The starting design was a 64-residue helical minibinder that rested its first and third helices against a bacterial mRNA interferase toxin of the RelE/StbE family, from a type II toxin-antitoxin system.

Target: MAYQVKFEEKAKADFAKLDNSVKIKILKYLKKIEERDDPRTLGEELAENLAGYWRYRVGDFRLIAEIQDDVFVVLMLVIDKRATVYKIAAKRLAK

Starting design: EVEDLIEFYEEDREELIEAAKGMPEKDRVIAKKGEEAGARGDRREAAELFLQLATAELFVLSSQ

Backbone model:
């Protein structure tokens, strides 16, 4: 059974502010995630203060997610440029 | 920019029109407006509306 991508409210806001070309690239990437039996075949697991979260790369942007195996969901939590995404993820997630 | 947007429109509009049938009325209105813009030959407007629809689809599903 394939995983479904979903968005947490702050990630919806992150996505909504993006340029249209970036939105399209991210949407195409999300389809690739949903086509996989295992969403961990793309991206890589984060460590340290963000351990347990997953990261996907789309151009200059990064998608920080939580993979919820019990409900077959990849939950998008943070979307931002490579340079700033980890600072924002730490503020939102690691506390 | 223009190439990505037009390509998206040409590849995804039919799938999005079908998906919109199961969405709230506000999103079905977006699909209708996108079809109308496409019929006028206004491909940029149509593509922007279909991108808006694709975004709404993701957000509607994420609310469950």
């Amino acid at each position: 059974m394939a995983y479904q991508v979903k968005f947490e409210e702050k990630a919806k806001a992150d996505f909504a502010k993006l340029d249209n070309s970036v939105k399209i690239k991210i949407l195409k990437y999300l389809k690739k995630i949903e086509e996989r039996d295992d969403p961990r075949t793309l991206g890589e697991e984060l460590a340290e203060n963000l351990a347990g979260y997953w990261r996907y790369r789309v151009g200059d942007f990064r998608l920080i997610a939580e993979i919820q195996d019990d409900v077959f969901v990849v939950l998008m939590l943070v979307i931002d440029k490579r340079a700033t995404v980890y600072k924002i993820a730490a503020k939102r997630l690691a506390k | 920019e223009v190439e990505d947007l037009i390509e998206f429109y040409e590849e995804d509009r039919e799938e999005l029109i079908e998906a919109a049938k199961g969405m709230p009325e506000k999103d079905r209105v977006i699909a209708k407006k996108g079809e109308e813009a496409g019929a006028r030959g206004d491909r940029r407007e149509a593509a922007e509306l279909f991108l808006q629809l694709a975004t709404a689809e993701l957000f509607v599903l994420s609310s469950q």

From the binder's helix 1, L5 and F8 lay against target I24, while E7 and D12 formed salt bridges with target K28 and K31. Helix 3 laid L51, T55, L58, F59 and S62 along a surface running from target I24 past F15 to the strand carrying F7.

All structures and binding effects here were computed, and however plausible, none was measured. Each design was made from, and compared with, the best one so far, called the parent.

## Design 1: S62L

S62L was predicted to weaken binding. In helix 3, serine had touched target K6 and F7 and hydrogen-bonded to the F7 backbone. Leucine is bulkier and has no hydroxyl, which may explain why this binder could not be placed reliably.

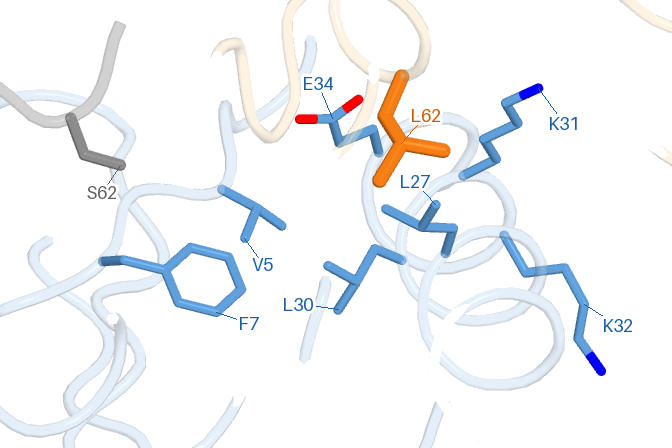
S62L laid onto the parent's pose, with the old side chain gray, the new one orange, and target residues including V5, F7 and L30 blue. Dashes in these pictures mark polar contacts in a single prediction; the text goes by what most predictions agree on, which may be fewer bonds.

## Design 2: F59I

Predicted binding weakened with F59I. The helix 3 phenylalanine had nestled against target F7, K12 and F15, whereas isoleucine gave no dependable arrangement. A shorter, branched side chain probably covered this aromatic patch poorly.

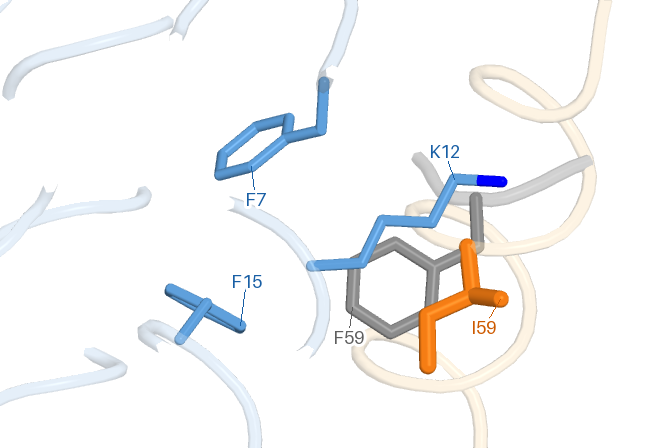
F59I beside target F7, K12 and F15.

## Design 3: L51F

L51F was also predicted to weaken binding. Leucine in helix 3 had fitted against target N20, K23 and I24. With phenylalanine the binder's position became uncertain, suggesting little room for a rigid ring.

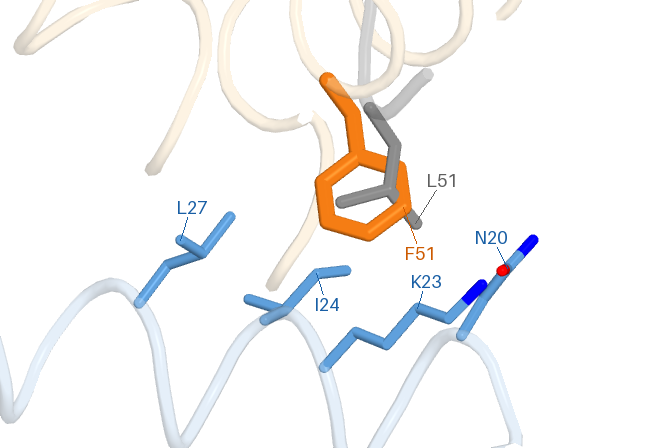
L51F with target N20, K23, I24 and L27.

## Design 4: F59Y

The replacement F59Y weakened modelled binding. Tyrosine kept the ring that had met target F7, K12 and F15, yet no convincing complex emerged. Its added hydroxyl may have been costly to bury.

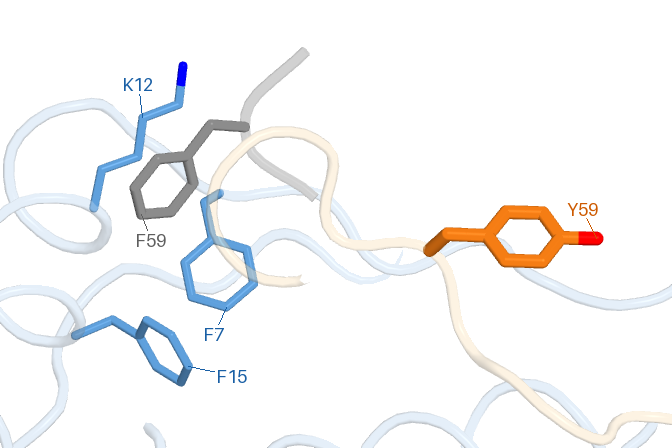
F59Y overlaid on the parent's pose, near target F7, K12 and F15.

## Design 5: F8Q

F8Q was expected to weaken binding. The helix 1 phenylalanine had leaned on target I24, and glutamine left the binder's placement unresolved. A polar amide was probably a poor partner for that nonpolar surface.

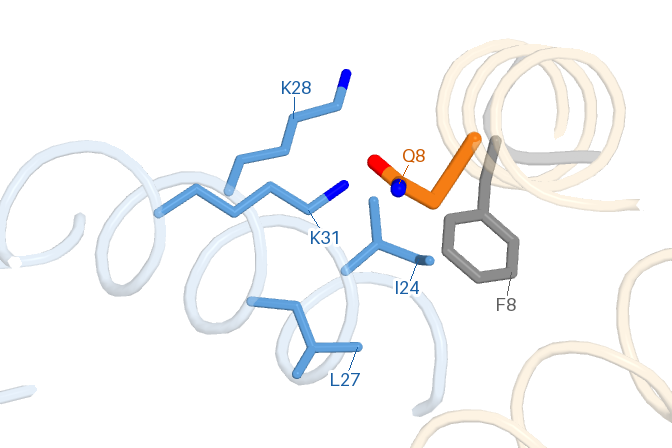
F8Q with target I24, L27, K28 and K31.

## Design 6: L51Y

With L51Y, computed binding weakened. Leucine's fit against target N20, K23 and I24 gave way to an uncertain complex, as it had with phenylalanine, again suggesting crowding. The starting design remained the parent.

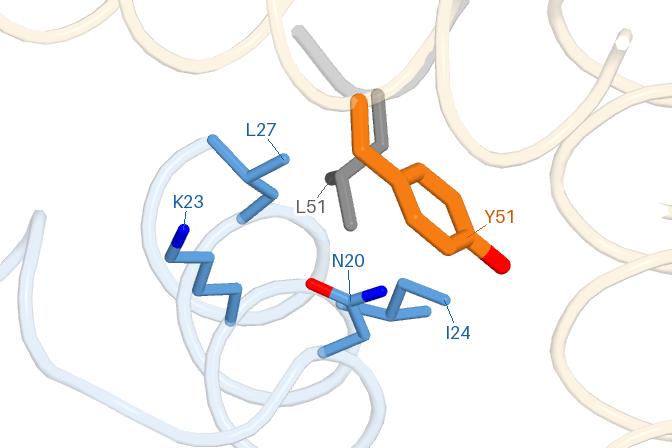
L51Y superimposed on the parent's pose, beside target N20, K23, I24 and L27.

## Design 7: L61R

L61R was predicted to strengthen binding. Leucine in helix 3 had only grazed target Q4 and K6, while arginine lay against Q4 and formed a salt bridge with target E34. A long, positive side chain apparently suited this polar spot, and it was carried forward.

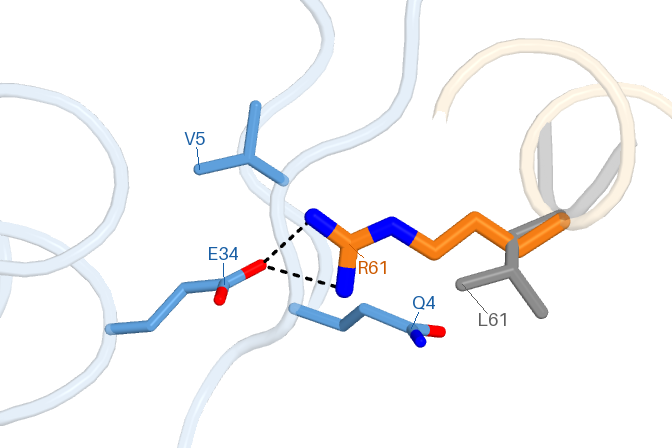
L61R with target Q4, V5 and E34.

## Design 8: E1D

E1D strengthened predicted binding and joined the parent. At the binder's N-terminus, glutamate and the shorter aspartate both merely brushed target S21, so the contacts did not explain the gain.

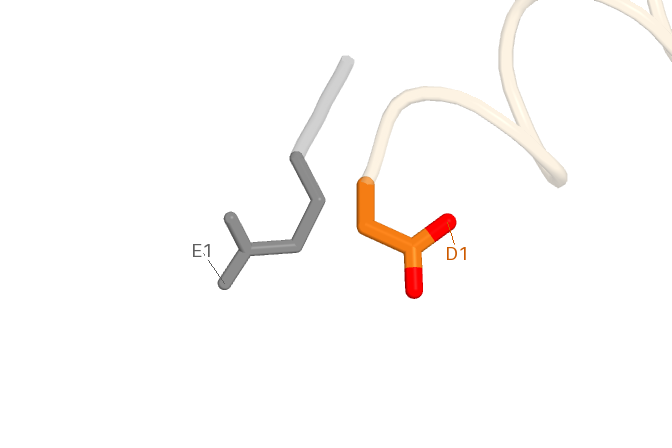
E1D, with no target residue close enough to draw.

## Design 9: A39K

A39K left predicted binding about the same and was not kept. Neither alanine nor lysine at this helix 2 position made lasting contact with the target, so the new charge had no evident partner there.

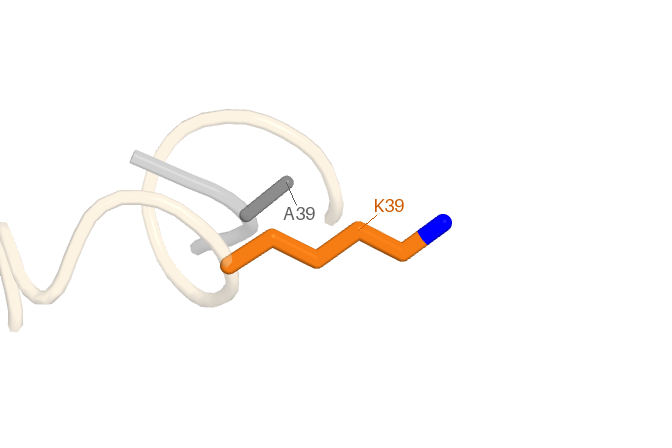
A39K, with no target residue within drawing range.

## Design 10: L5F

Modelled binding hardly changed with L5F. Phenylalanine preserved this helix 1 position's contact with target I24 and also reached N20. Touching more of the target brought no clear benefit, and the parent kept leucine.

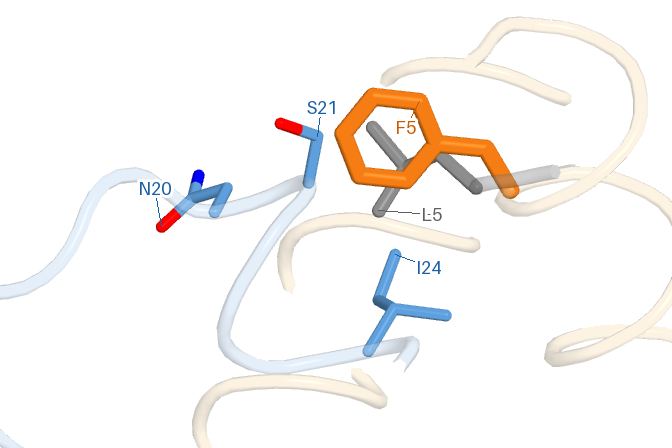
L5F beside target N20, S21 and I24.

## Design 11: F59W/S63D

Together, F59W/S63D were predicted to strengthen binding. Tryptophan covered target F7, K12 and F15 as phenylalanine had, though the backbone hydrogen bond to K12 disappeared. At the end of helix 3, aspartate exchanged serine's hydrogen bond to target K12 for a salt bridge, despite lying near the negative target E9. Binder L58 also gained contact with target L27.

The broader ring, the charge pair or both may have helped. Neither replacement was tried alone, and both were carried forward.

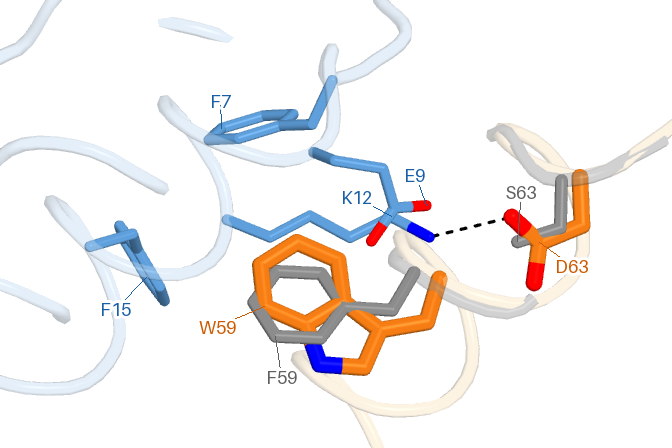
F59W/S63D with target F7, E9, K12 and F15.

## Design 12: L5Y/L58W

L5Y/L58W was predicted to weaken binding greatly. Tyrosine added target N20 to the existing I24 contact, and tryptophan in helix 3 added target V5 and E34 to F7, L27 and L30. However, binder F8 lost touch with target L27, and binder R61 with target Q4. The extra bulk may have disturbed neighbouring contacts, though neither replacement could be blamed alone. Both were dropped.

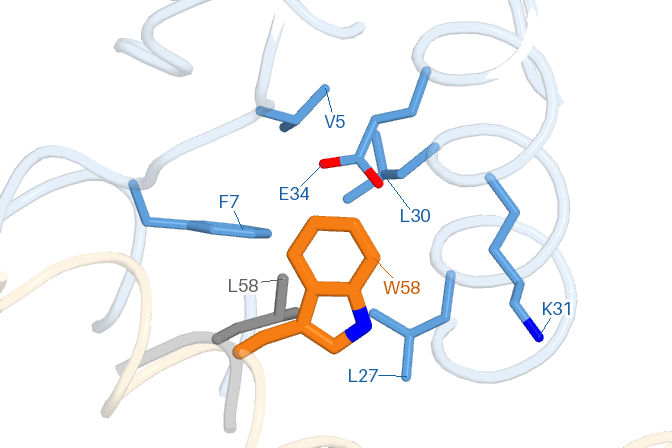
L58W among target V5, F7, L27, L30, K31 and E34.

## Design 13: E48D/R61K

The helix 3 pair E48D/R61K weakened computed binding and was set aside. Aspartate hydrogen-bonded to target N20, which glutamate had scarcely reached. Lysine only skimmed target Q4 and K6, whereas arginine in this parent had engaged Q4, made hydrogen bonds with V5 and K6, and paired with E34. Binder E15 also lost its salt bridge to target K31. These losses plausibly outweighed the new bond.

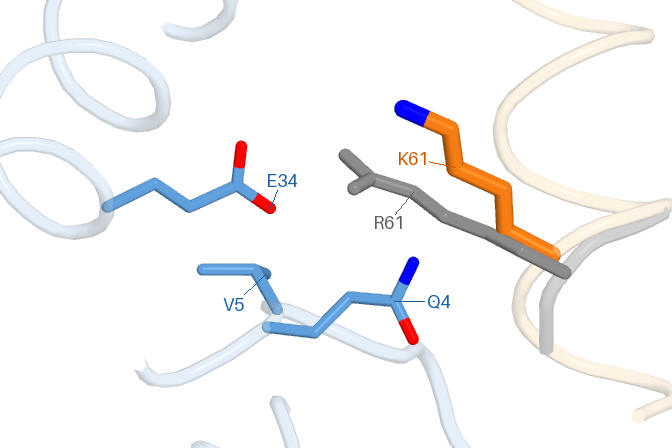
R61K with target Q4, V5 and E34.

## Design 14: D12N

D12N was predicted to strengthen binding and was carried forward. In helix 1, aspartate's salt bridge to target K31 became a hydrogen bond from neutral asparagine. That exchange alone did not explain the gain, although less repulsion within this acidic helix may have contributed.

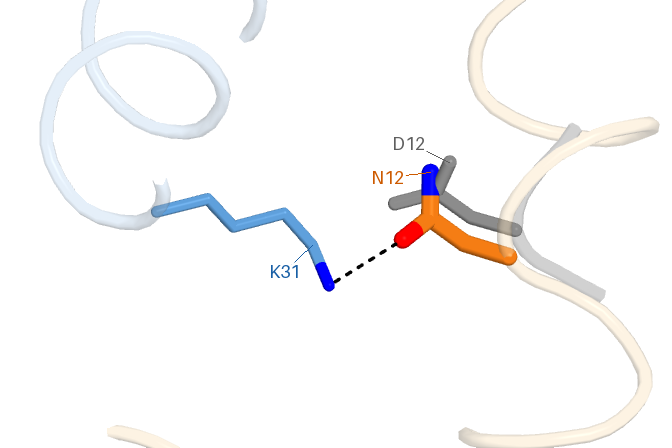
D12N beside target K31.

## Design 15: L58I

L58I made little difference to predicted binding, so leucine stayed. Isoleucine still touched target F7 but gave up L27 and L30. Binder R61 gained a backbone hydrogen bond to target K6, perhaps offsetting the loss.

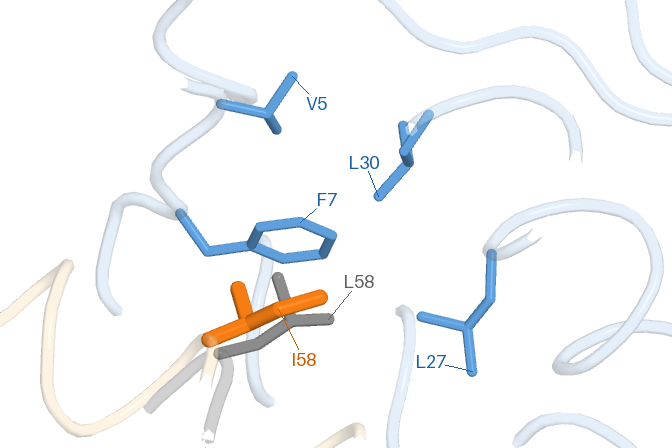
L58I with target V5, F7, L27 and L30.

## Design 16: F8S

Predicted binding weakened sharply with F8S. Phenylalanine had spanned target I24 and L27, but serine reached only I24. Binder L58 also lost target L30, while binder R61 gained a backbone hydrogen bond to target K6. That bond apparently could not make up for the missing hydrophobic cover.

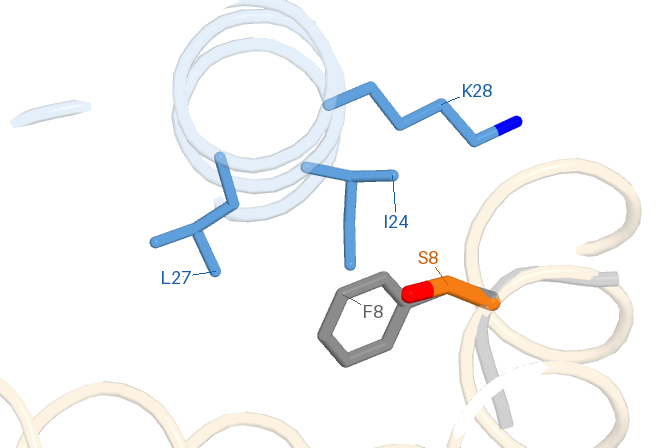
F8S with target I24, L27 and K28.

## Design 17: L51V

L51V left modelled binding essentially unchanged and was not adopted. Valine gave up target N20 but held K23 and I24. This position seemed to tolerate a smaller aliphatic side chain better than a ring, although the rings were tried on an earlier parent.

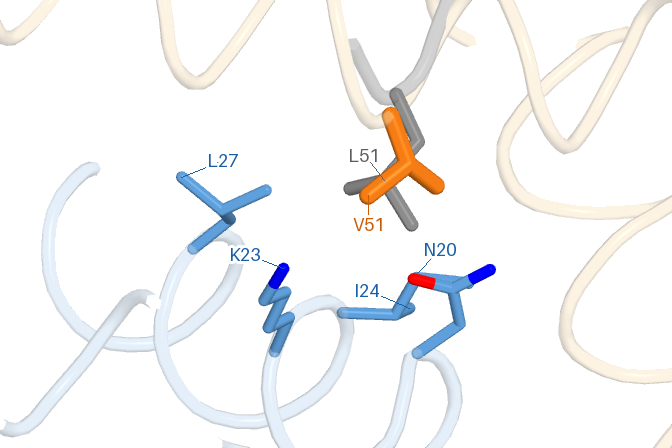
L51V beside target N20, K23, I24 and L27.

## Design 18: F8P

F8P was predicted to weaken binding severely. Like serine, proline kept target I24 and lost L27. Lacking a backbone amide hydrogen, it may also have disrupted helix 1.

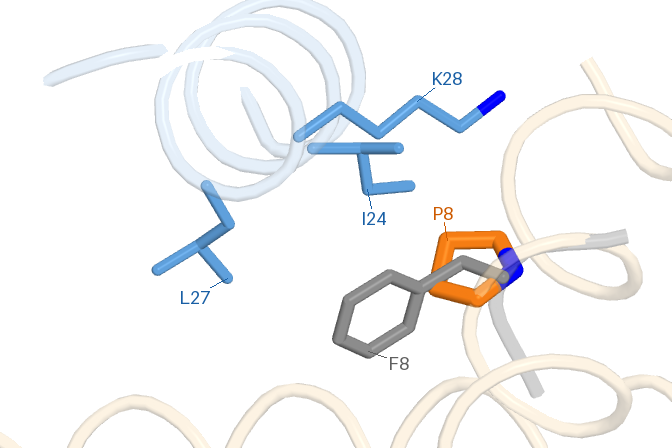
F8P with target I24, L27 and K28.

## The final design and what the target wants

Design 14 was the best overall, carrying E1D/D12N/F59W/L61R/S63D. It was predicted to bind far more strongly than the start, with a confidently modelled interface.

Final design: DVEDLIEFYEENREELIEAAKGMPEKDRVIAKKGEEAGARGDRREAAELFLQLATAELWVRSDQ

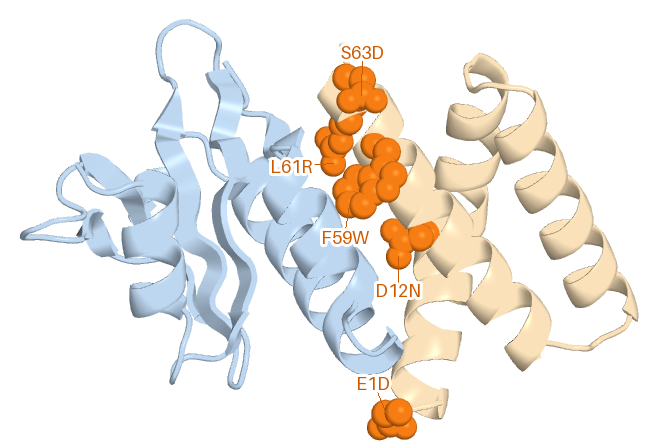
The whole final complex, with the target pale blue, the binder pale orange and side chains that differ from the start as orange spheres.

The predictions favored a hydrophobic centre with closely fitted side chains: binder F8 across target I24 and L27, a mostly nonpolar aromatic at 59 against target F7 and F15, and moderate aliphatic residues at 51 and 58.

Around that centre they favored polar partners: binder R61 for target E34, small S62 for the target F7 backbone, and N12 with E15 for target K31. Binder D63 paired with target K12, but its benefit was seen only together with W59. Binder D1 was preferred for no evident reason.

The predictions argued against removing the ring at binder position 8, adding one at 51, and placing isoleucine or tyrosine at 59 or leucine at 62. They also disfavored the pairs L5Y/L58W and E48D/R61K, both of which made new contacts while losing established ones.